Editing a nanobody against a Synergistaceae cofactor biosynthesis protein

A glycine sits in a helix of this binding site, leaving the backbone exposed among neighbouring alanines. The target is a dinitrogenase iron-molybdenum cofactor biosynthesis domain-containing protein from Synergistaceae, and the binder is a nanobody.

Target sequence: MTIAVAAEGNTGDSKTSDRFARSPWFLLFSEDGRFLKALKTDPSEHGAAAMAVGLLAENGVQVVLAPQLGPNAVTALRQGDIKAYACSAATAQEAVKLYLSGDLERLA

Starting nanobody: QVQLVESGGGLVQAGGSLRLSCAASGFTFRNANLYWYRQAPGKEREWVAAIILRIGFIEYADSVKGRFTISRDNAKNTVYLQMNSLKPEDTAVYYCYVSSGLKYWGQGTQVTVSA

Modelled complex:
Amino acid sequence: MTIAVAAEGNTGDSKTSDRFARSPWFLLFSEDGRFLKALKTDPSEHGAAAMAVGLLAENGVQVVLAPQLGPNAVTALRQGDIKAYACSAATAQEAVKLYLSGDLERLA
Amino acid sequence: QVQLVESGGGLVQAGGSLRLSCAASGFTFRNANLYWYRQAPGKEREWVAAIILRIGFIEYADSVKGRFTISRDNAKNTVYLQMNSLKPEDTAVYYCYVSSGLKYWGQGTQVTVSA
Repeated sequence: MTIAVAAEGNTGDSKTSDRFARSPWFLLFSEDGRFLKALKTDPSEHGAAAMAVGLLAENGVQVVLAPQLGPNAVTALRQGDIKAYACSAATAQEAVKLYLSGDLERLA
Repeated sequence: QVQLVESGGGLVQAGGSLRLSCAASGFTFRNANLYWYRQAPGKEREWVAAIILRIGFIEYADSVKGRFTISRDNAKNTVYLQMNSLKPEDTAVYYCYVSSGLKYWGQGTQVTVSA
């Protein structure tokens, strides 16, 4: 299982992003919380849920952590069987810890 | 080798219709994320429509919603863009784009909508 975090930078120490579809990065973590890799997004394509969700689906993501979702993103994530949880944290690694402890609210 | 070949462009009067095709080869079609973009003279390339083939999710830019319809034929590895109620502002070169692993652009097909 692969967990994605919407983030402002390309390391586990990066701040979580304030947006899902306009997030500059998605950081991938294993089920045990180990950082796997960073996916760079194209910010010029902001607002297109298909771009973000397509990238996550292509990379086998099952869970995404983001502060909030628009309605197109909710629909796309559900069609792709990707669960989403609400999170804003000082670092992406902290967001994953909160998810693994069961402390996050389900968005989709 | 990955190939994306657009076709179906041409000259049409405002209010008319065209159907664009994007024939794909050289990769696993059903796993692709396929996008239509367009570029008018002197403008930046803009996104038009998307299909995430694996999950069937379809999304349109606001400027074409309700007029354009994306569809696919998996047996032919082809994605279509049905463009109805065309306007002069739809005049552009239309490109298909695939982001499945390596990024690939088609050569483009010209669509010209006269008043």

Every structure and binding effect here is computed, not measured. Numbering is sequential along each chain, without an antibody scheme. Each design edits the template, the best binder so far; edited residues are the binder's, and their contact partners are the target's.

1. F57->Y/S100->V edits two loops. In CDR2, F57 lies against target A50, N72, T75, A76 and Q79; in CDR3, S100 grazes E58. The modelled interface improves, and this design becomes the template. Y57 hydrogen-bonds to the N72 backbone, V100 stays peripheral, and binder S99 gains a hydrogen bond to E58. The added hydroxyl plausibly helps, though neither edit is tested alone.

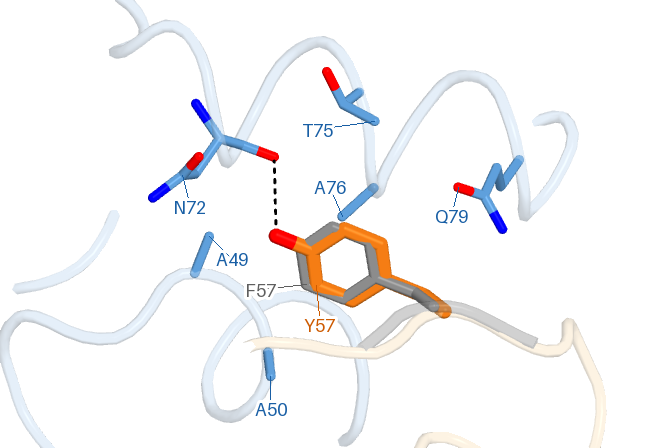
F57->Y is shown near target N72, T75 and A76, with the old side chain gray, the new one orange and target residues blue. Each close-up shows one of several predicted models, with close polar atoms joined by dashes; the text goes by what most predictions agree on, which may be fewer bonds.

2. I52->L reshapes a CDR2 side chain resting on target A50, V53 and G54. The result is expected to be a stronger binder and is carried forward. L52 touches V53 and G54, binder G56 gains a backbone hydrogen bond to Q79, and binder N33 loses its bond to E58. Leucine's branching may suit this shallow helix face better.

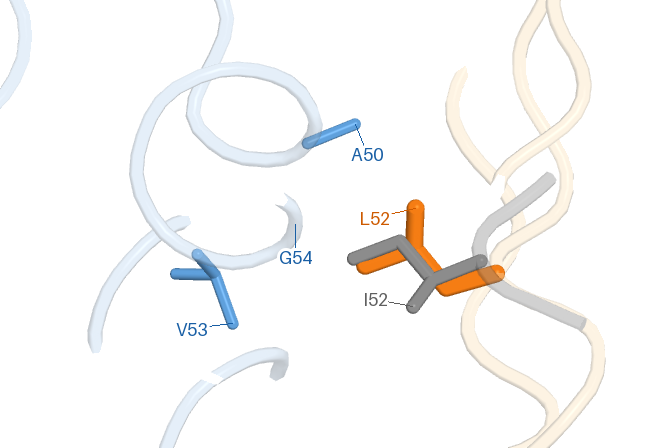
I52->L appears beside target A50, V53 and G54.

3. I55->F/S99->T changes I55 in CDR2, which touches target Q79 and G80 and bonds to Q79 through its backbone, and S99 in CDR3, which bonds to E58. The modelled interface improves, so both edits join the template. F55 additionally reaches target A57, T99 keeps the E58 bond, and binder N33 regains its own. Backbone bonds from binder positions 55, 56 and 101 disappear. Broader packing may outweigh those losses, but the credit cannot be divided.

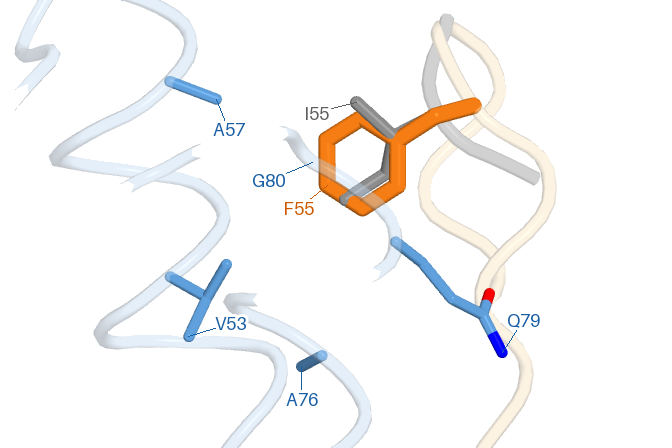
I55->F is drawn with target A57, Q79 and G80.

4. L52->W/F55->H replaces the leucine, now touching target A50, V53 and G54, and the ring on A57, Q79 and G80. A much weaker binder is expected. No reliable binding arrangement emerges; tryptophan may crowd the helix, and histidine may be too polar for its patch.

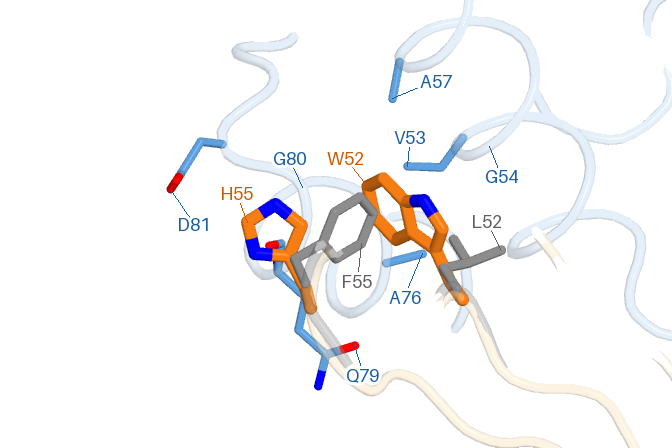
L52->W/F55->H appears near target V53, G54, A57 and G80.

5. V100->N puts an amide where valine only brushes target E58. The modelled interface is about as good as before, and the template stays. N100 likewise skims E58, suggesting that this side chain contributes little, although binder Y35 loses contact with A50 and binder Y97 its hydrogen bond to E45.

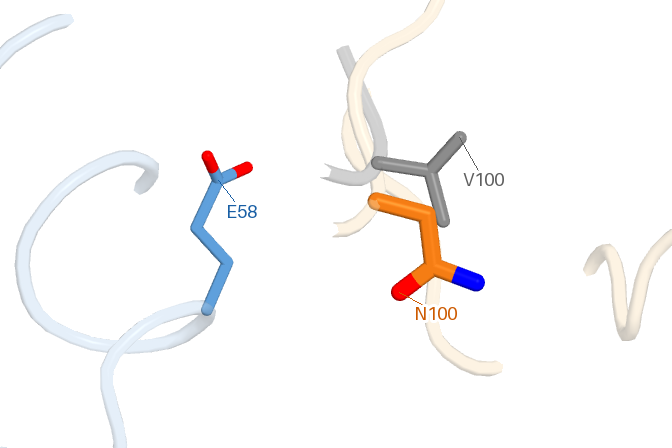
V100->N is shown beside target E58.

6. L52->Q/Y57->F makes the residue over target A50, V53 and G54 polar and removes the hydroxyl bonded to N72. The modelled interface deteriorates sharply. The nanobody shifts: Q52 meets M51 and G54 and bonds to E58, F57 slides toward V53 and G54, and binder N33 loses its hold on G54 and E58. Glutamine's preference for a polar partner may encourage the shift.

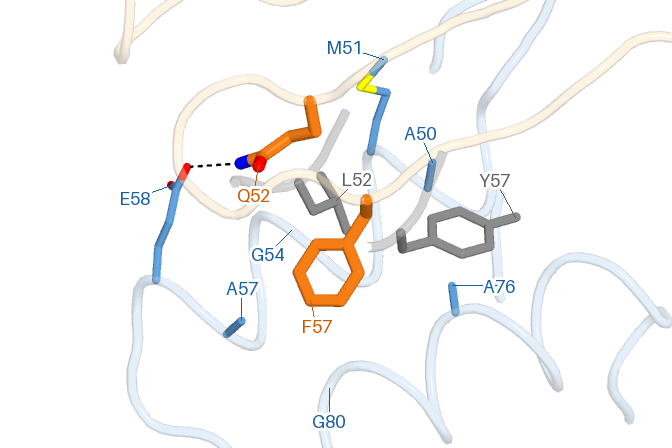
L52->Q/Y57->F is drawn among target M51, G54, E58 and A76.

7. L52->S/G56->P alters the leucine on target A50, V53 and G54 and a CDR2 glycine that grazes Q79. This design is expected to be a far weaker binder. Its placement is uncertain; serine probably gives up packing, while proline may distort the loop.

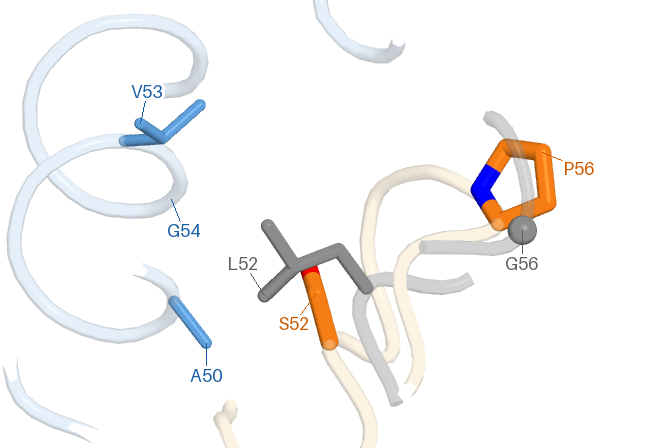
L52->S/G56->P appears with target A50, V53 and G54.

8. L52->Y/Y97->W enlarges the same helix-facing leucine and a CDR3 tyrosine that touches and hydrogen-bonds to target E45. The modelled interface deteriorates greatly, leaving no dependable contacts to inspect. A ring may not fit at 52, and tryptophan lacks the hydroxyl of Y97.

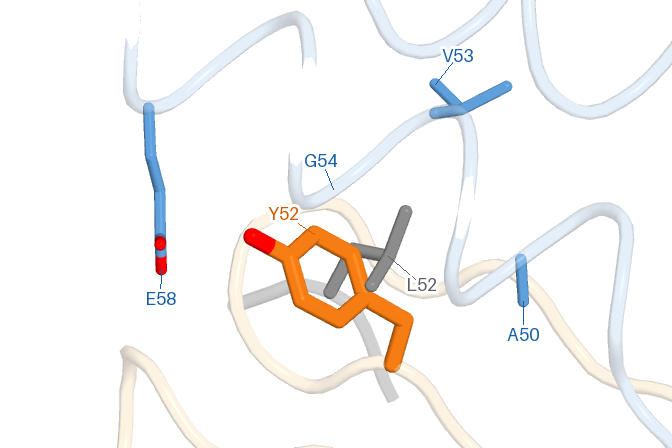
L52->Y is shown near target A50, V53, G54 and E58.

9. L52->S/Y57->L shrinks two residues that share target A50, one also covering V53 and G54, the other T75, A76 and Q79. The expected result is a much weaker binder, with no trustworthy docking. Reduced packing on both helices is a plausible cause.

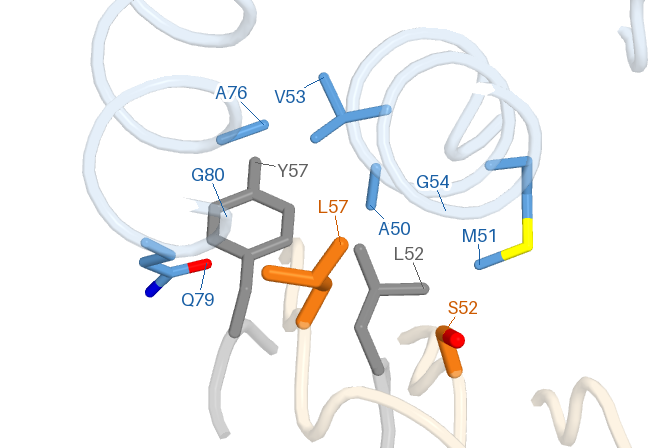
L52->S/Y57->L is drawn with target A50, V53, A76 and Q79.

10. E59->L replaces a CDR2 glutamate that lies against target A48 and hydrogen-bonds to N72 and the backbones of A49 and A50. The modelled interface deteriorates severely, and no clear binding position remains. A carboxylate suits the free backbone NH groups at the start of a helix, so leucine probably removes an anchor.

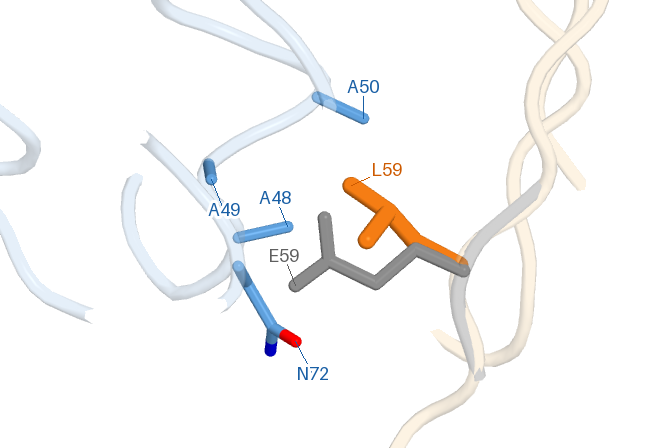
E59->L is laid onto the template's pose beside target A48, A49, A50 and N72.

11. Y35->Q exchanges a CDR1 ring resting on target A50 and M51. This is expected to be a far weaker binder. Q35 retains only M51, binder Y37 loses M51, and binder T99 loses its E58 bond. A new salt bridge from binder K103 to target D42 apparently cannot compensate for the missing aromatic support.

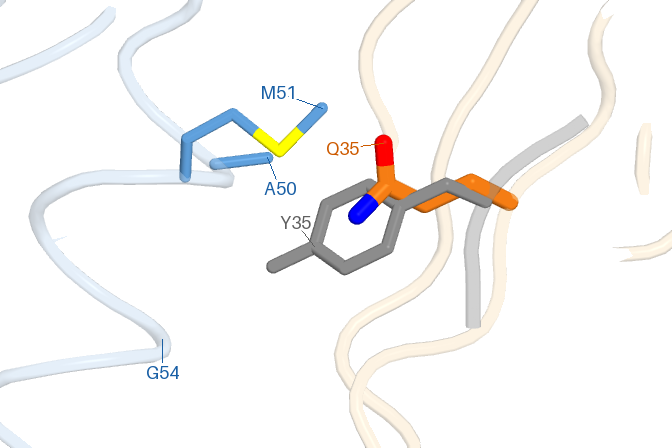
Y35->Q appears near target A50, M51 and G54.

12. Y57->V/E59->Y changes both residues that hydrogen-bond to target N72 and touch A50. The modelled interface deteriorates drastically, and the complex is poorly defined. Losing the ring, the carboxylate or both could be responsible.

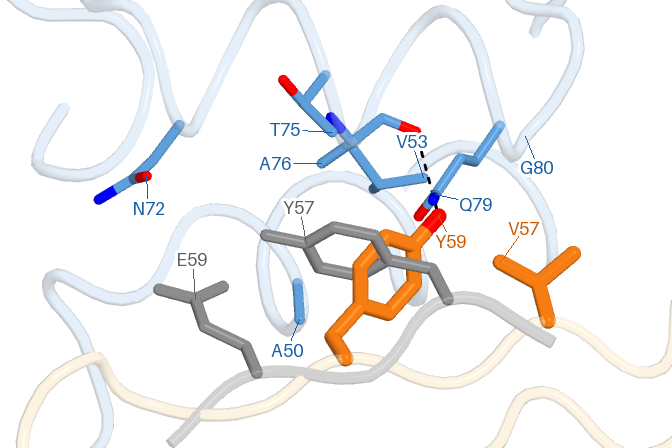
Y57->V/E59->Y is shown with target A50, N72, T75 and A76.

13. L52->F/F55->L swaps the side chain on target A50, V53 and G54 with the one on A57, Q79 and G80. A much weaker binder is expected, and its orientation is unresolved. Composition is unchanged, so the ring's location seems to matter.

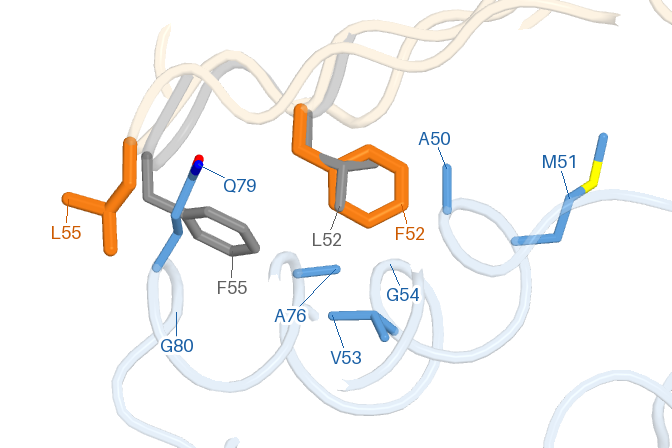
L52->F/F55->L is laid onto the template's pose near target V53, G54, Q79 and G80.

14. L52->N puts a polar group of similar size where leucine covers target A50, V53 and G54. The modelled interface deteriorates steeply, with no credible docking. This single edit suggests that the patch needs a nonpolar partner, since burying an amide costs it its water.

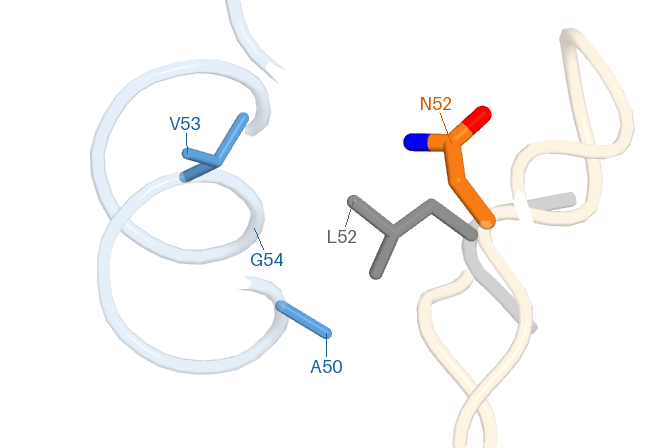
L52->N is drawn beside target A50, V53 and G54.

15. L52->I/F55->L restores isoleucine over target A50, V53 and G54 and trims the ring on A57, Q79 and G80. The design is expected to be a weaker binder. I52 keeps those partners, but L55 reaches only G80, and binder Y35 loses A50. Shorter reach at 55 may add to the preference for L52 seen in design 2.

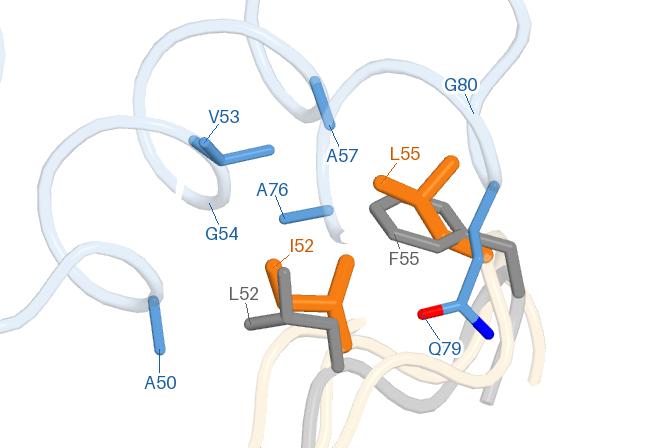
L52->I/F55->L appears with target V53, G54, A57 and G80.

16. N33->S/Y57->N shortens a CDR1 residue bonded to target E58 and the G54 backbone, along with the tyrosine bonded to N72. The modelled interface deteriorates heavily, and the nanobody cannot be placed reliably. Serine may be too short to bridge its partners, and asparagine offers less packing surface than a ring.

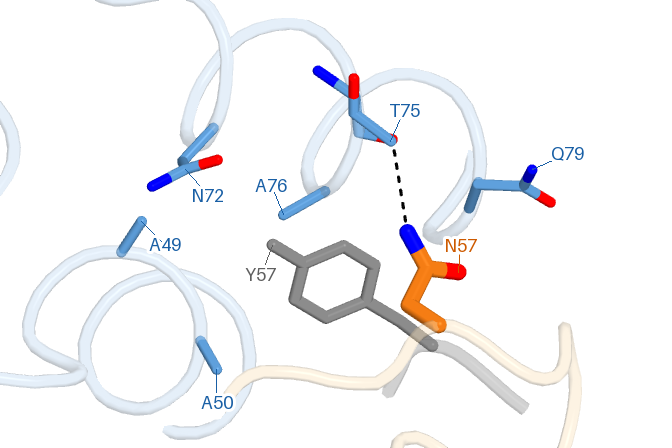
Y57->N is shown near target A50, N72, T75 and A76.

17. G101->K adds a positive charge to CDR3 where glycine lightly touches target E58. A weaker binder is expected. K101 finds no lasting partner despite the nearby acid, and the contacts do not explain the decline.

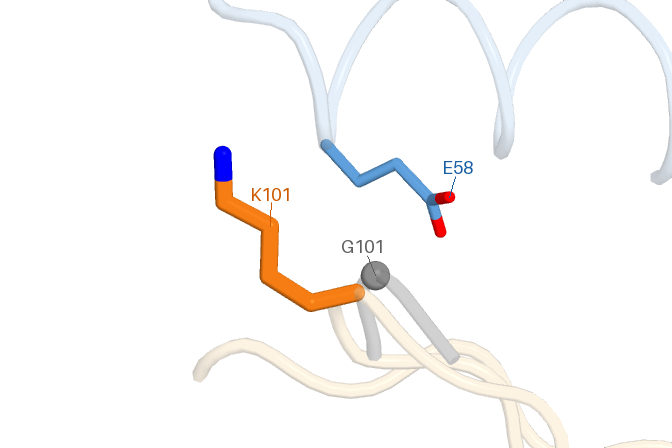
G101->K is drawn beside target E58.

18. F55->L/Y57->H changes the two rings that share target Q79, one also reaching A57, the other bonded to N72. The modelled interface deteriorates. L55 loses A57, while H57 bonds to Q79 but gives up N72 and T75. Binder Y35 loses A50, and binder E59 loses A48 and its N72 bond, suggesting that the smaller residues loosen neighbouring contacts.

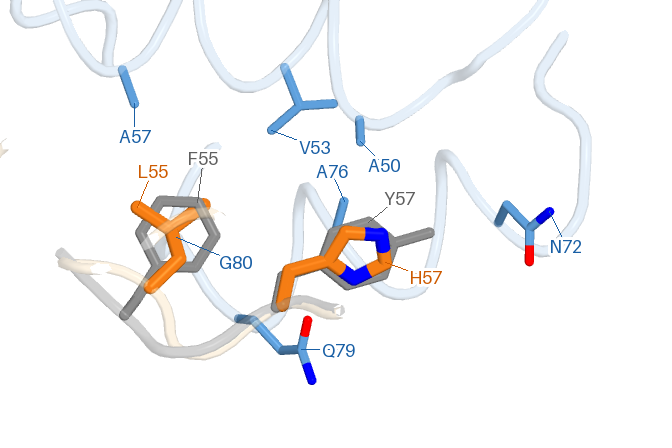
F55->L/Y57->H appears among target A57, N72, A76 and Q79.

The best overall is design 3, carrying I52->L/I55->F/F57->Y/S99->T/S100->V. It is expected to be a far stronger binder than the starting nanobody, and its interface is modelled with confidence.

Final nanobody: QVQLVESGGGLVQAGGSLRLSCAASGFTFRNANLYWYRQAPGKEREWVAAILLRFGYIEYADSVKGRFTISRDNAKNTVYLQMNSLKPEDTAVYYCYVTVGLKYWGQGTQVTVSA

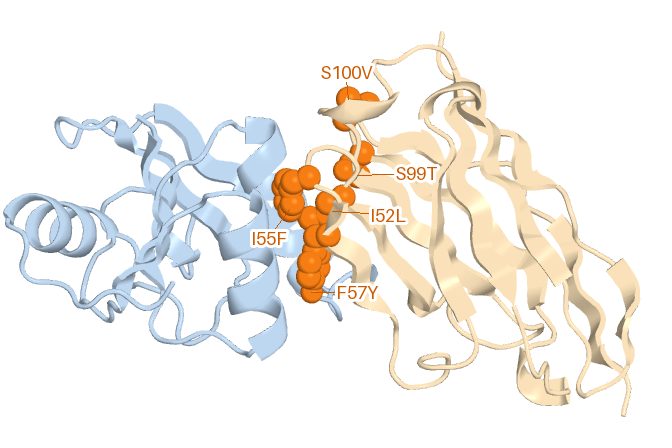
The final complex shows the target in pale blue, the binder in pale orange and side chains that differ from the start as orange spheres.

For this target, the predictions favor close nonpolar packing on alanine- and glycine-rich helices, secured by hydrogen bonds to their backbone. In the binder's CDR2, that means leucine at 52 over target V53 and G54, phenylalanine at 55 reaching A57, tyrosine at 57 bonded to N72, and glutamate at 59 facing the A49 and A50 backbone. The choices at 55 and 57 rest on combined edits. Aromatic binder residues Y35, Y37 and W47 surround target M51, while polar N33 and T99 bond to target E58, and Y97 to E45. Binder position 100 appears more tolerant. The predictions disfavor polar or aromatic residues at 52, smaller side chains at 55 and 57, lysine at 101, and loss of the ring at 35 or the carboxylate at 59.